# Shaping a minibinder against a Duncaniella DUF4286 family protein

The target, a DUF4286 family protein from Duncaniella: MTILNTTYYVHETVDAEFRRWVTDVYFPSALNIGGLVKPVFARISMPPQEGMSGYAVQLMAENKETAELWHDNHAADLRAKLSGLMGEKMLFFTTYMEILNP

The starting binder, 94 residues long: SKKDKKKKKFKRRIQLLLRFIIQFLEQLQELIDGQDIKFQGVYLEVPAEDDDGVEVITIDMEDDDIDDDDEELRKLFEEAQKIIKEIKERSKKR

Predicted structure:
């Protein structure tokens, strides 16, 4: 199993809109495609700087290749649309991790 | 110019992301010492604006290089790459 984790850092002024996007757009899109399961939406306890919040947004896939295909084909388009609205108020990076002995 | 402003914005976003990734990776390095997790990669995702809208440019922290005149940017990128290598080496020993 591979964790597809995207870490987001968002300014407080767009925090509520970002959180709605995750629950109302991102997770539904991912779960409708198939091959992605167990969504995790967590706030990172230590903010990266004043006035920003950090979030871990995770999905699990059978392997990295499955996660990458969805991330590159669908998730990138979703984040590009959101980035057009939020500009510099949202930053993000993606980490893939294999679960050993789940 | 508009082109210069876009390029400066793009570099600023990368610089901030690299600082945040370094912070994340330092925390992750301590977590994986006792965890059953194998690190499979880190990707910067940088929005870039053009005439057709917004595109997300992906930079593979392991395989890509930043060949840029900005010494601060190159140093941050190399620092992050160094930490990624250390995490992967510790994972192999486990």
């Amino acid at each position: 199993m591979t964790i597809l984790n995207t870490t987001y850092y968002v300014h407080e002024t767009v925090d509520a809109e970002f959180r709605r996007w995750v629950t109302d757009v991102y997770f539904p899109s991912a779960l409708n495609i198939g091959g992605l399961v167990k969504p995790v939406f967590a706030r990172i306890s230590m903010p990266p700087q004043e006035g920003m919040s950090g979030y871990a947004v995770q999905l699990m896939a059978e392997n990295k290749e499955t996660a990458e295909l969805w991330h590159d084909n669908h998730a990138a388009d979703l984040r590009a649309k959101l980035s057009g609205l939020m500009g510099e108020k949202m930053l993000f990076f993606t980490t893939y991790m294999e679960i050993l002995n789940p | 110019s508009k082109k210069d402003k876009k390029k400066k914005k793009f570099k600023r976003r990368i610089q901030l992301l690299l600082r945040f990734i370094i912070q994340f990776l330092e925390q992750l390095q301590e977590l994986i010492d006792g965890q059953d997790i194998k690190f499979q990669g880190v990707y910067l995702e940088v929005p870039a604006e053009d005439d057709d809208g917004v595109e997300v440019i992906t930079i593979d922290m392991e395989d890509d290089d930043i060949d840029d005149d900005d010494e601060e940017l190159r140093k941050l990128f190399e620092e992050a790459q160094k930490i990624i290598k250390e995490i992967k080496e510790r994972s192999k020993k486990r």

In the starting model, the binder's first strand pairs with the target backbone from Thr94 to Leu100. Its first helix covers a hydrophobic patch around target Leu91 and Phe93, and its second strand meets the target helix at Ala80 and Gly84.

Every structure and binding effect here is computed, not measured. Replacements carry forward only when a variant becomes the running best.

## Trial 1: Glu45Val

Assume Glu45Val is introduced in the binder's first strand. Is binding predicted to drop? Yes, sharply.

Glu45 forms a salt bridge with target Arg79 and hydrogen bonds with target His71 and Thr94. Valine can supply neither, which probably explains the drop, though the variant cannot be placed reliably.

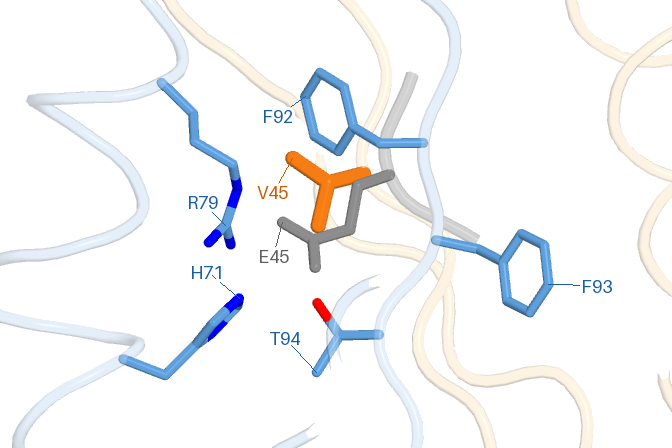
Glu45Val, with the old side chain gray, the new one orange, and target residues including His71, Arg79 and Thr94 blue. Each close-up shows one of several predicted models, with close polar atoms joined by dashes; the text counts only contacts that most of the models share.

## Trial 2: Gln27Arg, Tyr43Phe, Leu44Val

How do Gln27Arg, Tyr43Phe and Leu44Val rate together? Most likely harmful to predicted binding.

Binder Gln27 and Leu44 only graze the target, while Tyr43 hydrogen-bonds to target Lys64 and Glu68. Phenylalanine lacks that hydroxyl, but with three replacements and no dependable model of the complex, the cause stays open.

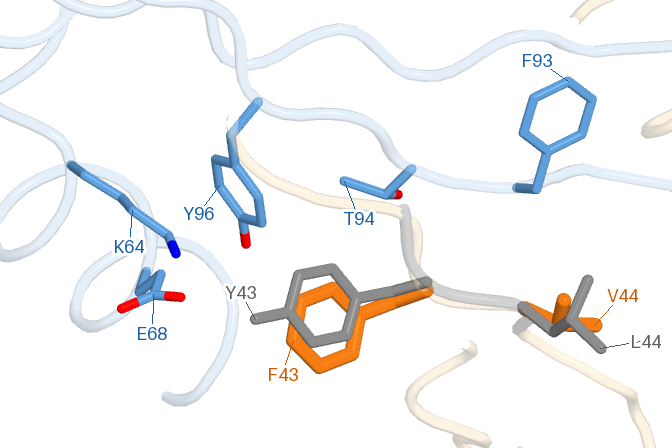
Tyr43Phe and Leu44Val beside target Lys64, Glu68, Phe93 and Tyr96.

## Trial 3: Phe20Leu, Phe39Ala, Leu44Phe

Is combining Phe20Leu, Phe39Ala and Leu44Phe favourable or unfavourable? Unfavourable, by prediction.

Phe20, on the binder helix, rests against target Tyr9, Pro48 and Leu91; the two strand residues make little contact. Lost aromatic packing may contribute, but the variant's placement is uncertain and no replacement is isolated.

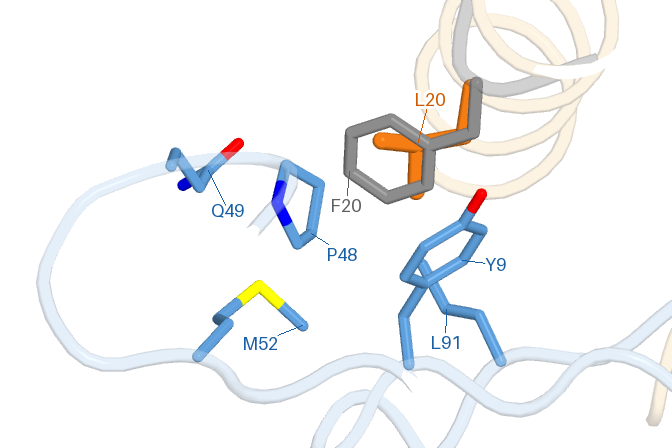
Phe20Leu among target Tyr9, Pro48 and Leu91.

## Trial 4: Arg13Ser, Gly41Val, Glu45Trp

Does the Arg13Ser, Gly41Val and Glu45Trp variant bind more tightly or more loosely than the running best? Far more loosely, the prediction says.

Binder Arg13 touches target Leu91, and binder Gly41 pairs with the backbone of target Tyr96. No trustworthy complex emerges. Losing the Glu45 carboxylate could suffice, as trial 1 suggests.

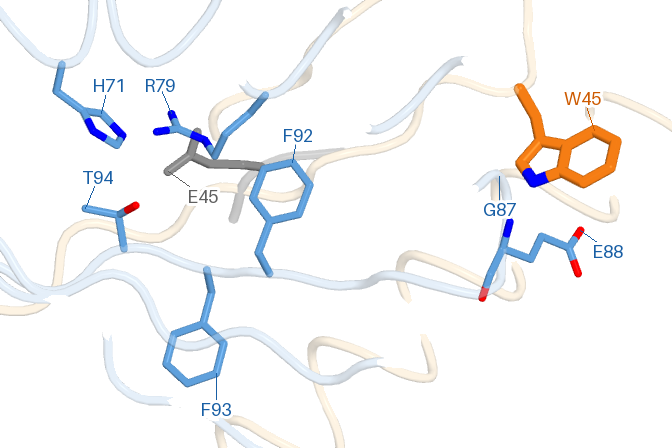
Glu45Trp laid onto the earlier design's pose, near target His71, Arg79 and Phe92.

## Trial 5: Ile37Arg

True or false: Ile37Arg weakens binding? True, it is predicted to weaken.

This strand isoleucine lies against target Met97. Arginine contacts target Ile3 instead, and packing against target Glu88 and Leu100 is lost elsewhere. A charged side chain seems a poor substitute beside the nonpolar methionine.

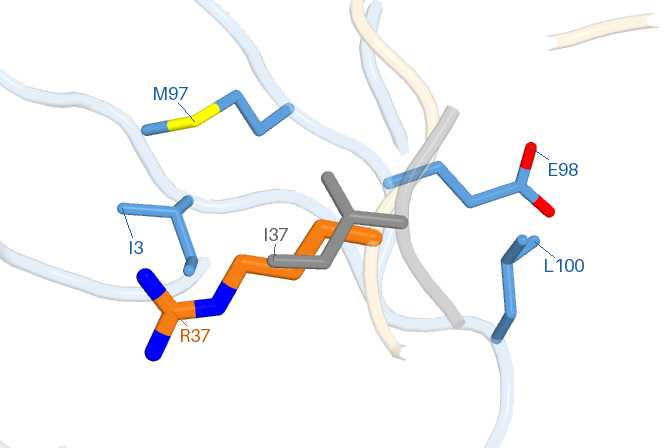
Ile37Arg with target Ile3 and Met97.

## Trial 6: Asp36Glu

Suppose the binder loop takes Asp36Glu. Is binding predicted to drop? No, it stays about level.

The backbone hydrogen bond to target Leu100 survives, while packing shifts from Leu100 to neighbouring Asn101. The acid's length appears to matter little. The starting design remains the running best.

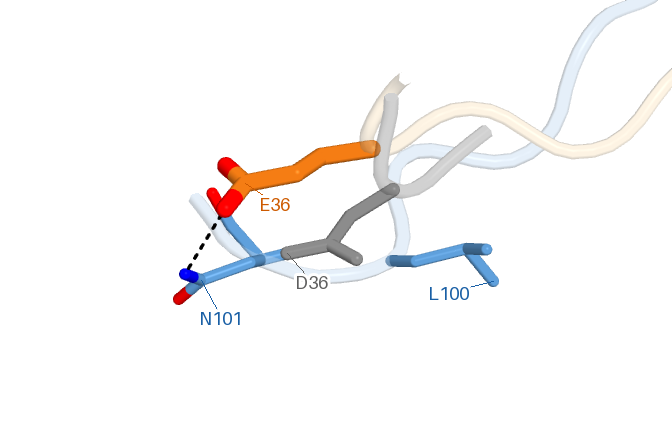
Asp36Glu beside target Leu100 and Asn101.

## Trial 7: Tyr43Leu

How does Tyr43Leu rate? Most likely beneficial to predicted binding, and it becomes the running best.

Leucine gives up the hydrogen bonds to target Lys64 and Glu68, keeps the strand pairing, and nestles against target His71, Thr94 and Tyr96. Compact nonpolar packing apparently serves this spot better than tyrosine's polar reach.

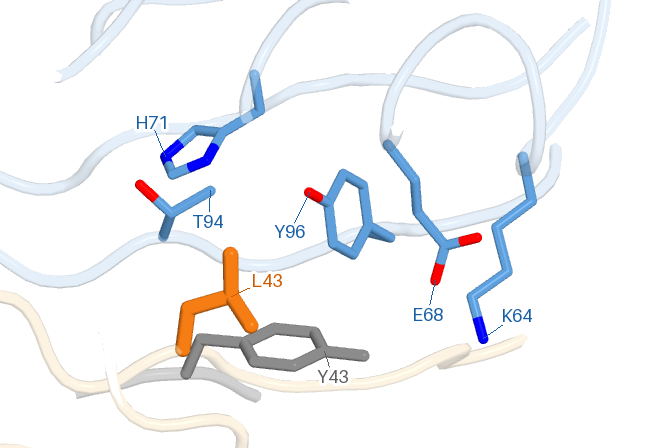
Tyr43Leu among target Lys64, Glu68, His71, Thr94 and Tyr96.

## Trial 8: Lys38Glu

Is Lys38Glu favourable or unfavourable? It is predicted to be unfavourable.

This strand position still pairs with the backbone of target Glu98 and touches target Leu100. The new carboxylate, however, sits close to that of Glu98, so repulsion may be the cost in this setting.

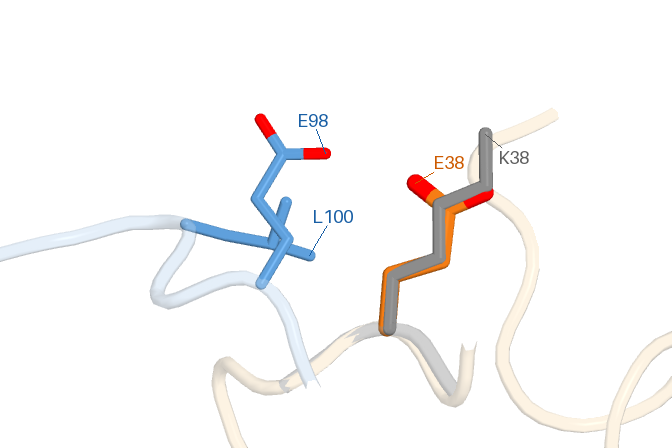
Lys38Glu beside target Glu98 and Leu100.

## Trial 9: Gly34Ser, Lys38Glu, Gln40Leu

With Gly34Ser, Lys38Glu and Gln40Leu, is binding tighter or looser? Tighter, as modelled, and all three carry forward.

Binder Leu40 loses glutamine's hydrogen bonds to target Thr2 and Lys64, but retains strand pairing and packing against target Lys64, Tyr96, Met97 and Glu98. Binder position 34 makes no lasting contact either way. Binder Glu38 no longer crowds the charge of target Glu98, so its companions may relieve or outweigh the earlier penalty.

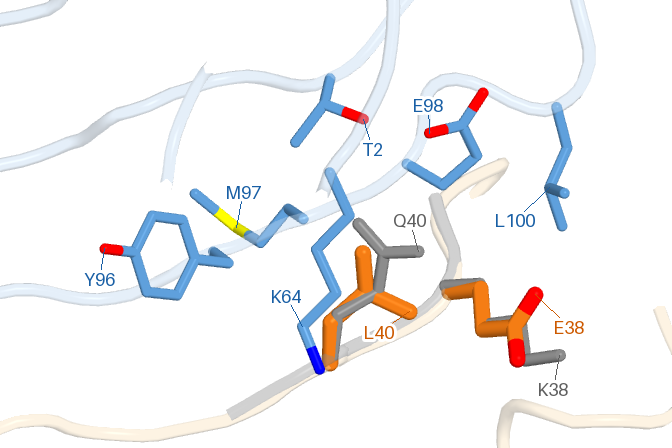
Gln40Leu and Lys38Glu with target Thr2, Lys64, Tyr96 and Glu98.

## Trial 10: Lys9Pro, Leu40Met, Glu45Trp

True or false: Lys9Pro, Leu40Met and Glu45Trp make a weaker binder? True, a far weaker one by prediction.

The bound arrangement becomes uncertain. Proline may disturb the binder helix where Lys9 meets target Glu88, methionine keeps position 40 nonpolar, and tryptophan cannot form the salt bridge to target Arg79. That last loss is a likely contributor, though not isolated here.

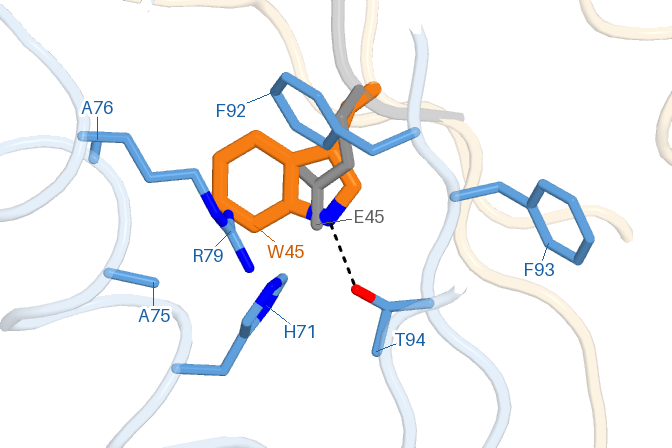
Glu45Trp near target His71, Arg79 and Thr94.

## Trial 11: Gln27Leu, Leu40Lys, Val42Leu

Assume Gln27Leu, Leu40Lys and Val42Leu are introduced. Is binding predicted to drop? No, it rises, giving a new running best.

Binder Leu42 reaches target Phe93 as well as Thr95, which valine already touches. Binder Lys40 keeps leucine's packing and adds a backbone-mediated hydrogen bond with target Lys64, while binder position 27 loses its faint contact with target Met46. Elsewhere, binder Arg13 gains a hydrogen bond to the backbone of target Gly87. Fuller hydrophobic packing may help, but the credit cannot be divided.

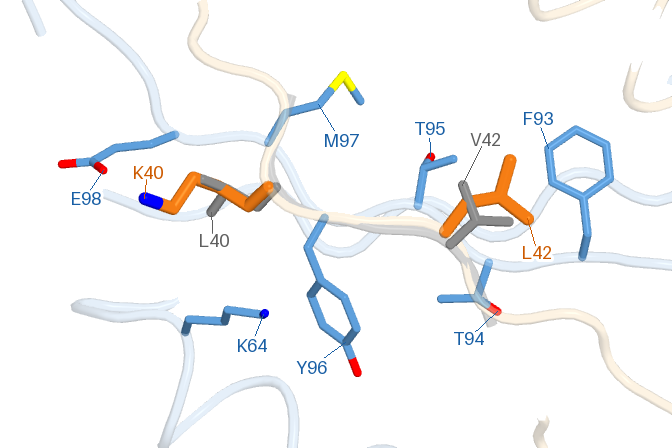
Leu40Lys and Val42Leu with target Lys64, Phe93, Thr95 and Tyr96.

## Trial 12: Glu45Lys

How does Glu45Lys rate? Most likely very harmful to predicted binding.

Lysine still hydrogen-bonds to target His71, but loses the bond to target Thr94 and brings a positive charge beside target Arg79. Turning attraction into repulsion probably outweighs a new backbone bond with target Phe92.

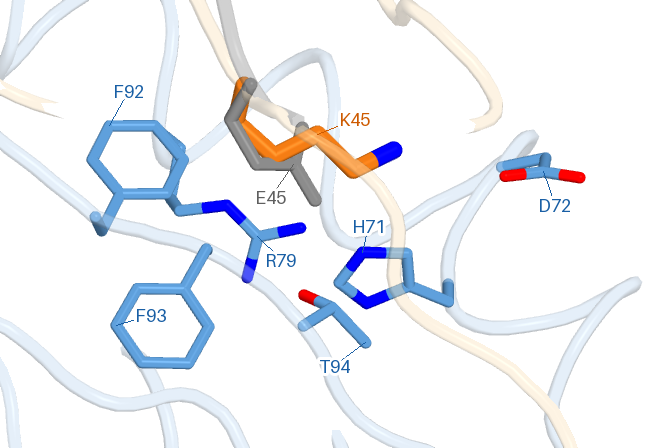
Glu45Lys near target His71, Arg79 and Phe92.

## Trial 13: Val56Tyr

Is Val56Tyr, in the binder's second strand, favourable or unfavourable? Unfavourable, as computed.

Valine fits against target Arg79, Ala80 and Phe92. Tyrosine keeps only Phe92 of these and touches target Ser83, which binder Pro47 no longer reaches. The ring may be too bulky here.

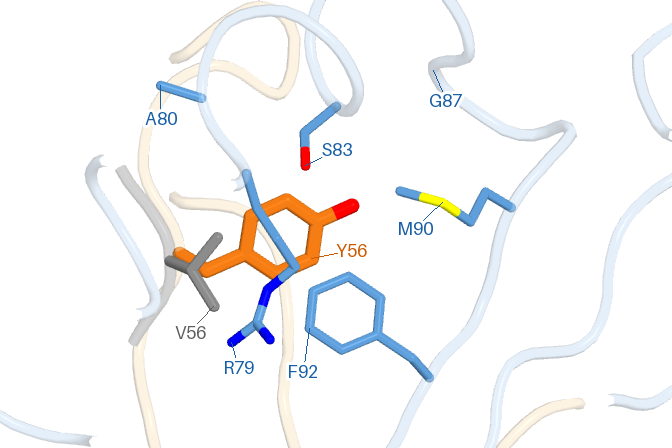
Val56Tyr among target Arg79, Ala80, Ser83 and Phe92.

## Trial 14: Ile37Val

Does the Ile37Val variant bind more tightly or more loosely than the running best? Much more loosely, by prediction.

Valine still touches target Met97, although the binder helix loses contacts with target Gly87, Leu91 and Thr95. The local contacts do not explain so large a cost for one carbon.

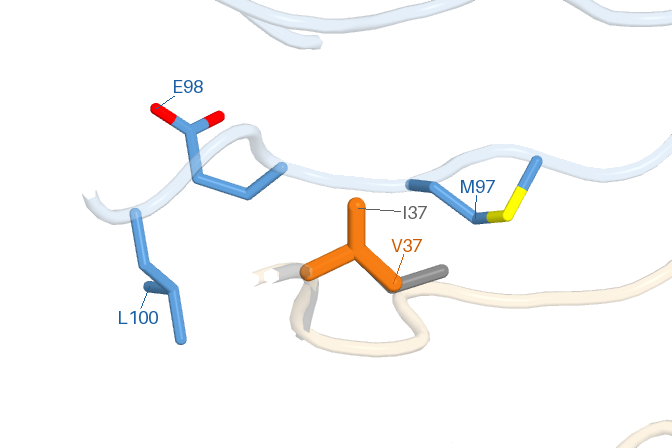
Ile37Val beside target Met97, Glu98 and Leu100.

## Trial 15: Phe20Leu, Phe24Tyr, Asp36Gly

True or false: Phe20Leu, Phe24Tyr and Asp36Gly weaken binding? True, and the predicted loss is large.

Binder Phe20 spans target Tyr9, Pro48, Gln49, Met52 and Leu91, whereas leucine reaches only Tyr9. Binder Tyr24 keeps target Phe93 but loses Thr95, and binder Gly36 preserves the backbone bond to target Leu100. Thinner helix packing is a plausible cause, though a more flexible loop could contribute.

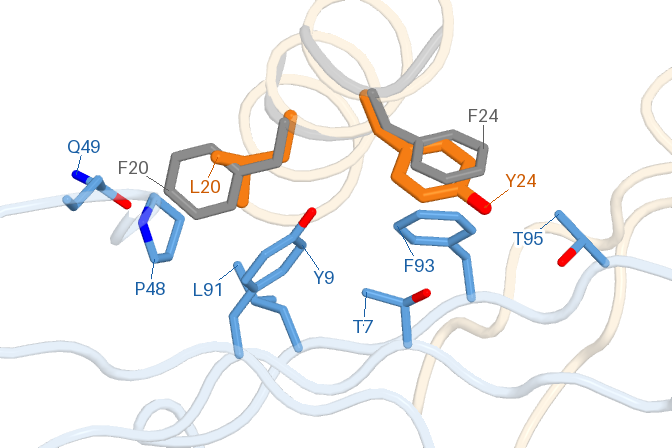
Phe20Leu and Phe24Tyr with target Tyr9, Pro48, Leu91, Phe93 and Thr95.

## Trial 16: Arg13Thr, Ile37Trp, Arg94Met

Suppose the binder takes Arg13Thr, Ile37Trp and Arg94Met. Is binding predicted to drop? Yes, steeply.

Threonine loses arginine's hydrogen bond to target Gly87, tryptophan still meets target Met97, and methionine gives up a glancing contact with target Leu100. The missing bond or the added bulk could be responsible.

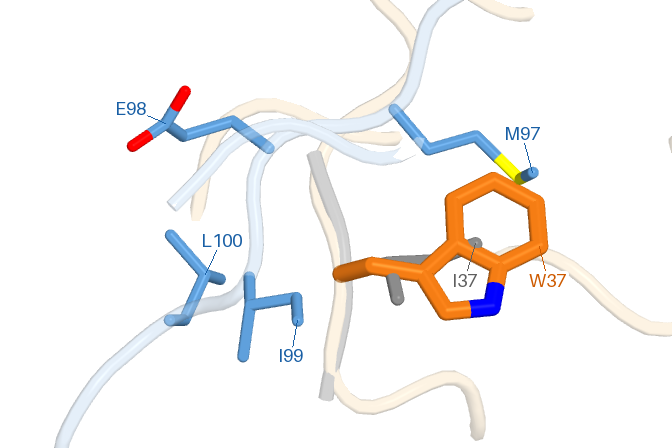
Ile37Trp beside target Met97, Ile99 and Leu100.

## Trial 17: Leu42Tyr

How does Leu42Tyr rate? Most likely very harmful to predicted binding.

Tyrosine keeps target Thr95 but loses target Phe93, and binder Phe24 parts from Thr95. The larger, polar-tipped ring probably disrupts the packing shared by the binder's helix and strand.

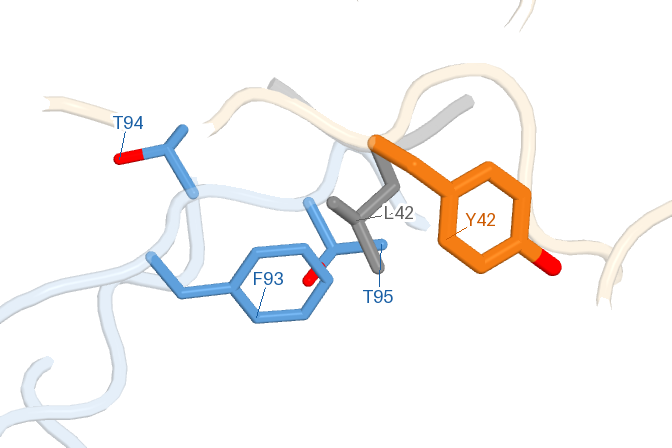
Leu42Tyr beside target Phe93, Thr94 and Thr95.

## What this target wants

The overall best is the trial 11 design, predicted to bind far better than the start. Its net replacements are Gln27Leu, Gly34Ser, Lys38Glu, Gln40Lys, Val42Leu and Tyr43Leu.

Its sequence: SKKDKKKKKFKRRIQLLLRFIIQFLELLQELIDSQDIEFKGLLLEVPAEDDDGVEVITIDMEDDDIDDDDEELRKLFEEAQKIIKEIKERSKKR

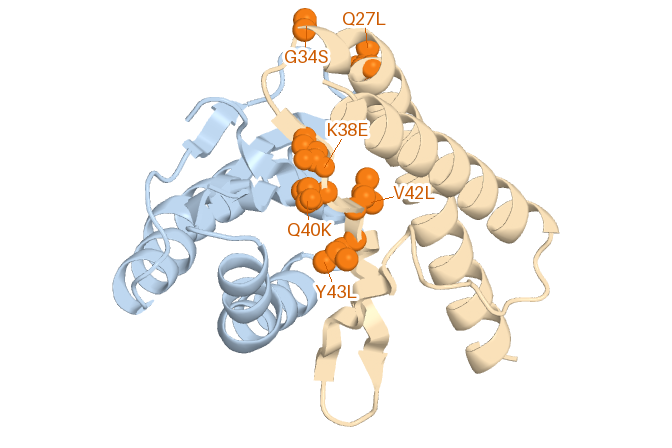
The final complex, with the target pale blue, the binder pale orange, and side chains that differ from the start as orange spheres.

The predictions favour a binder strand paired along target Thr94 to Leu100, with glutamate at binder position 45 facing target His71, Arg79 and Thr94. They prefer well-sized aliphatic side chains on the binder: isoleucine at 37, leucine at 42 and 43, and valine at 56. On the binder helix, they support keeping Phe20 and Phe24 over the hydrophobic patch and Arg13 near target Gly87, although that evidence comes from combined replacements.

Binder position 36 accepts either acid, position 40 keeps its packing with glutamine, leucine or lysine, and glutamate at 38 is unfavourable when introduced alone. The predictions argue against removing or reversing the charge at 45, shrinking or charging 37, and putting tyrosine at 42 or 56.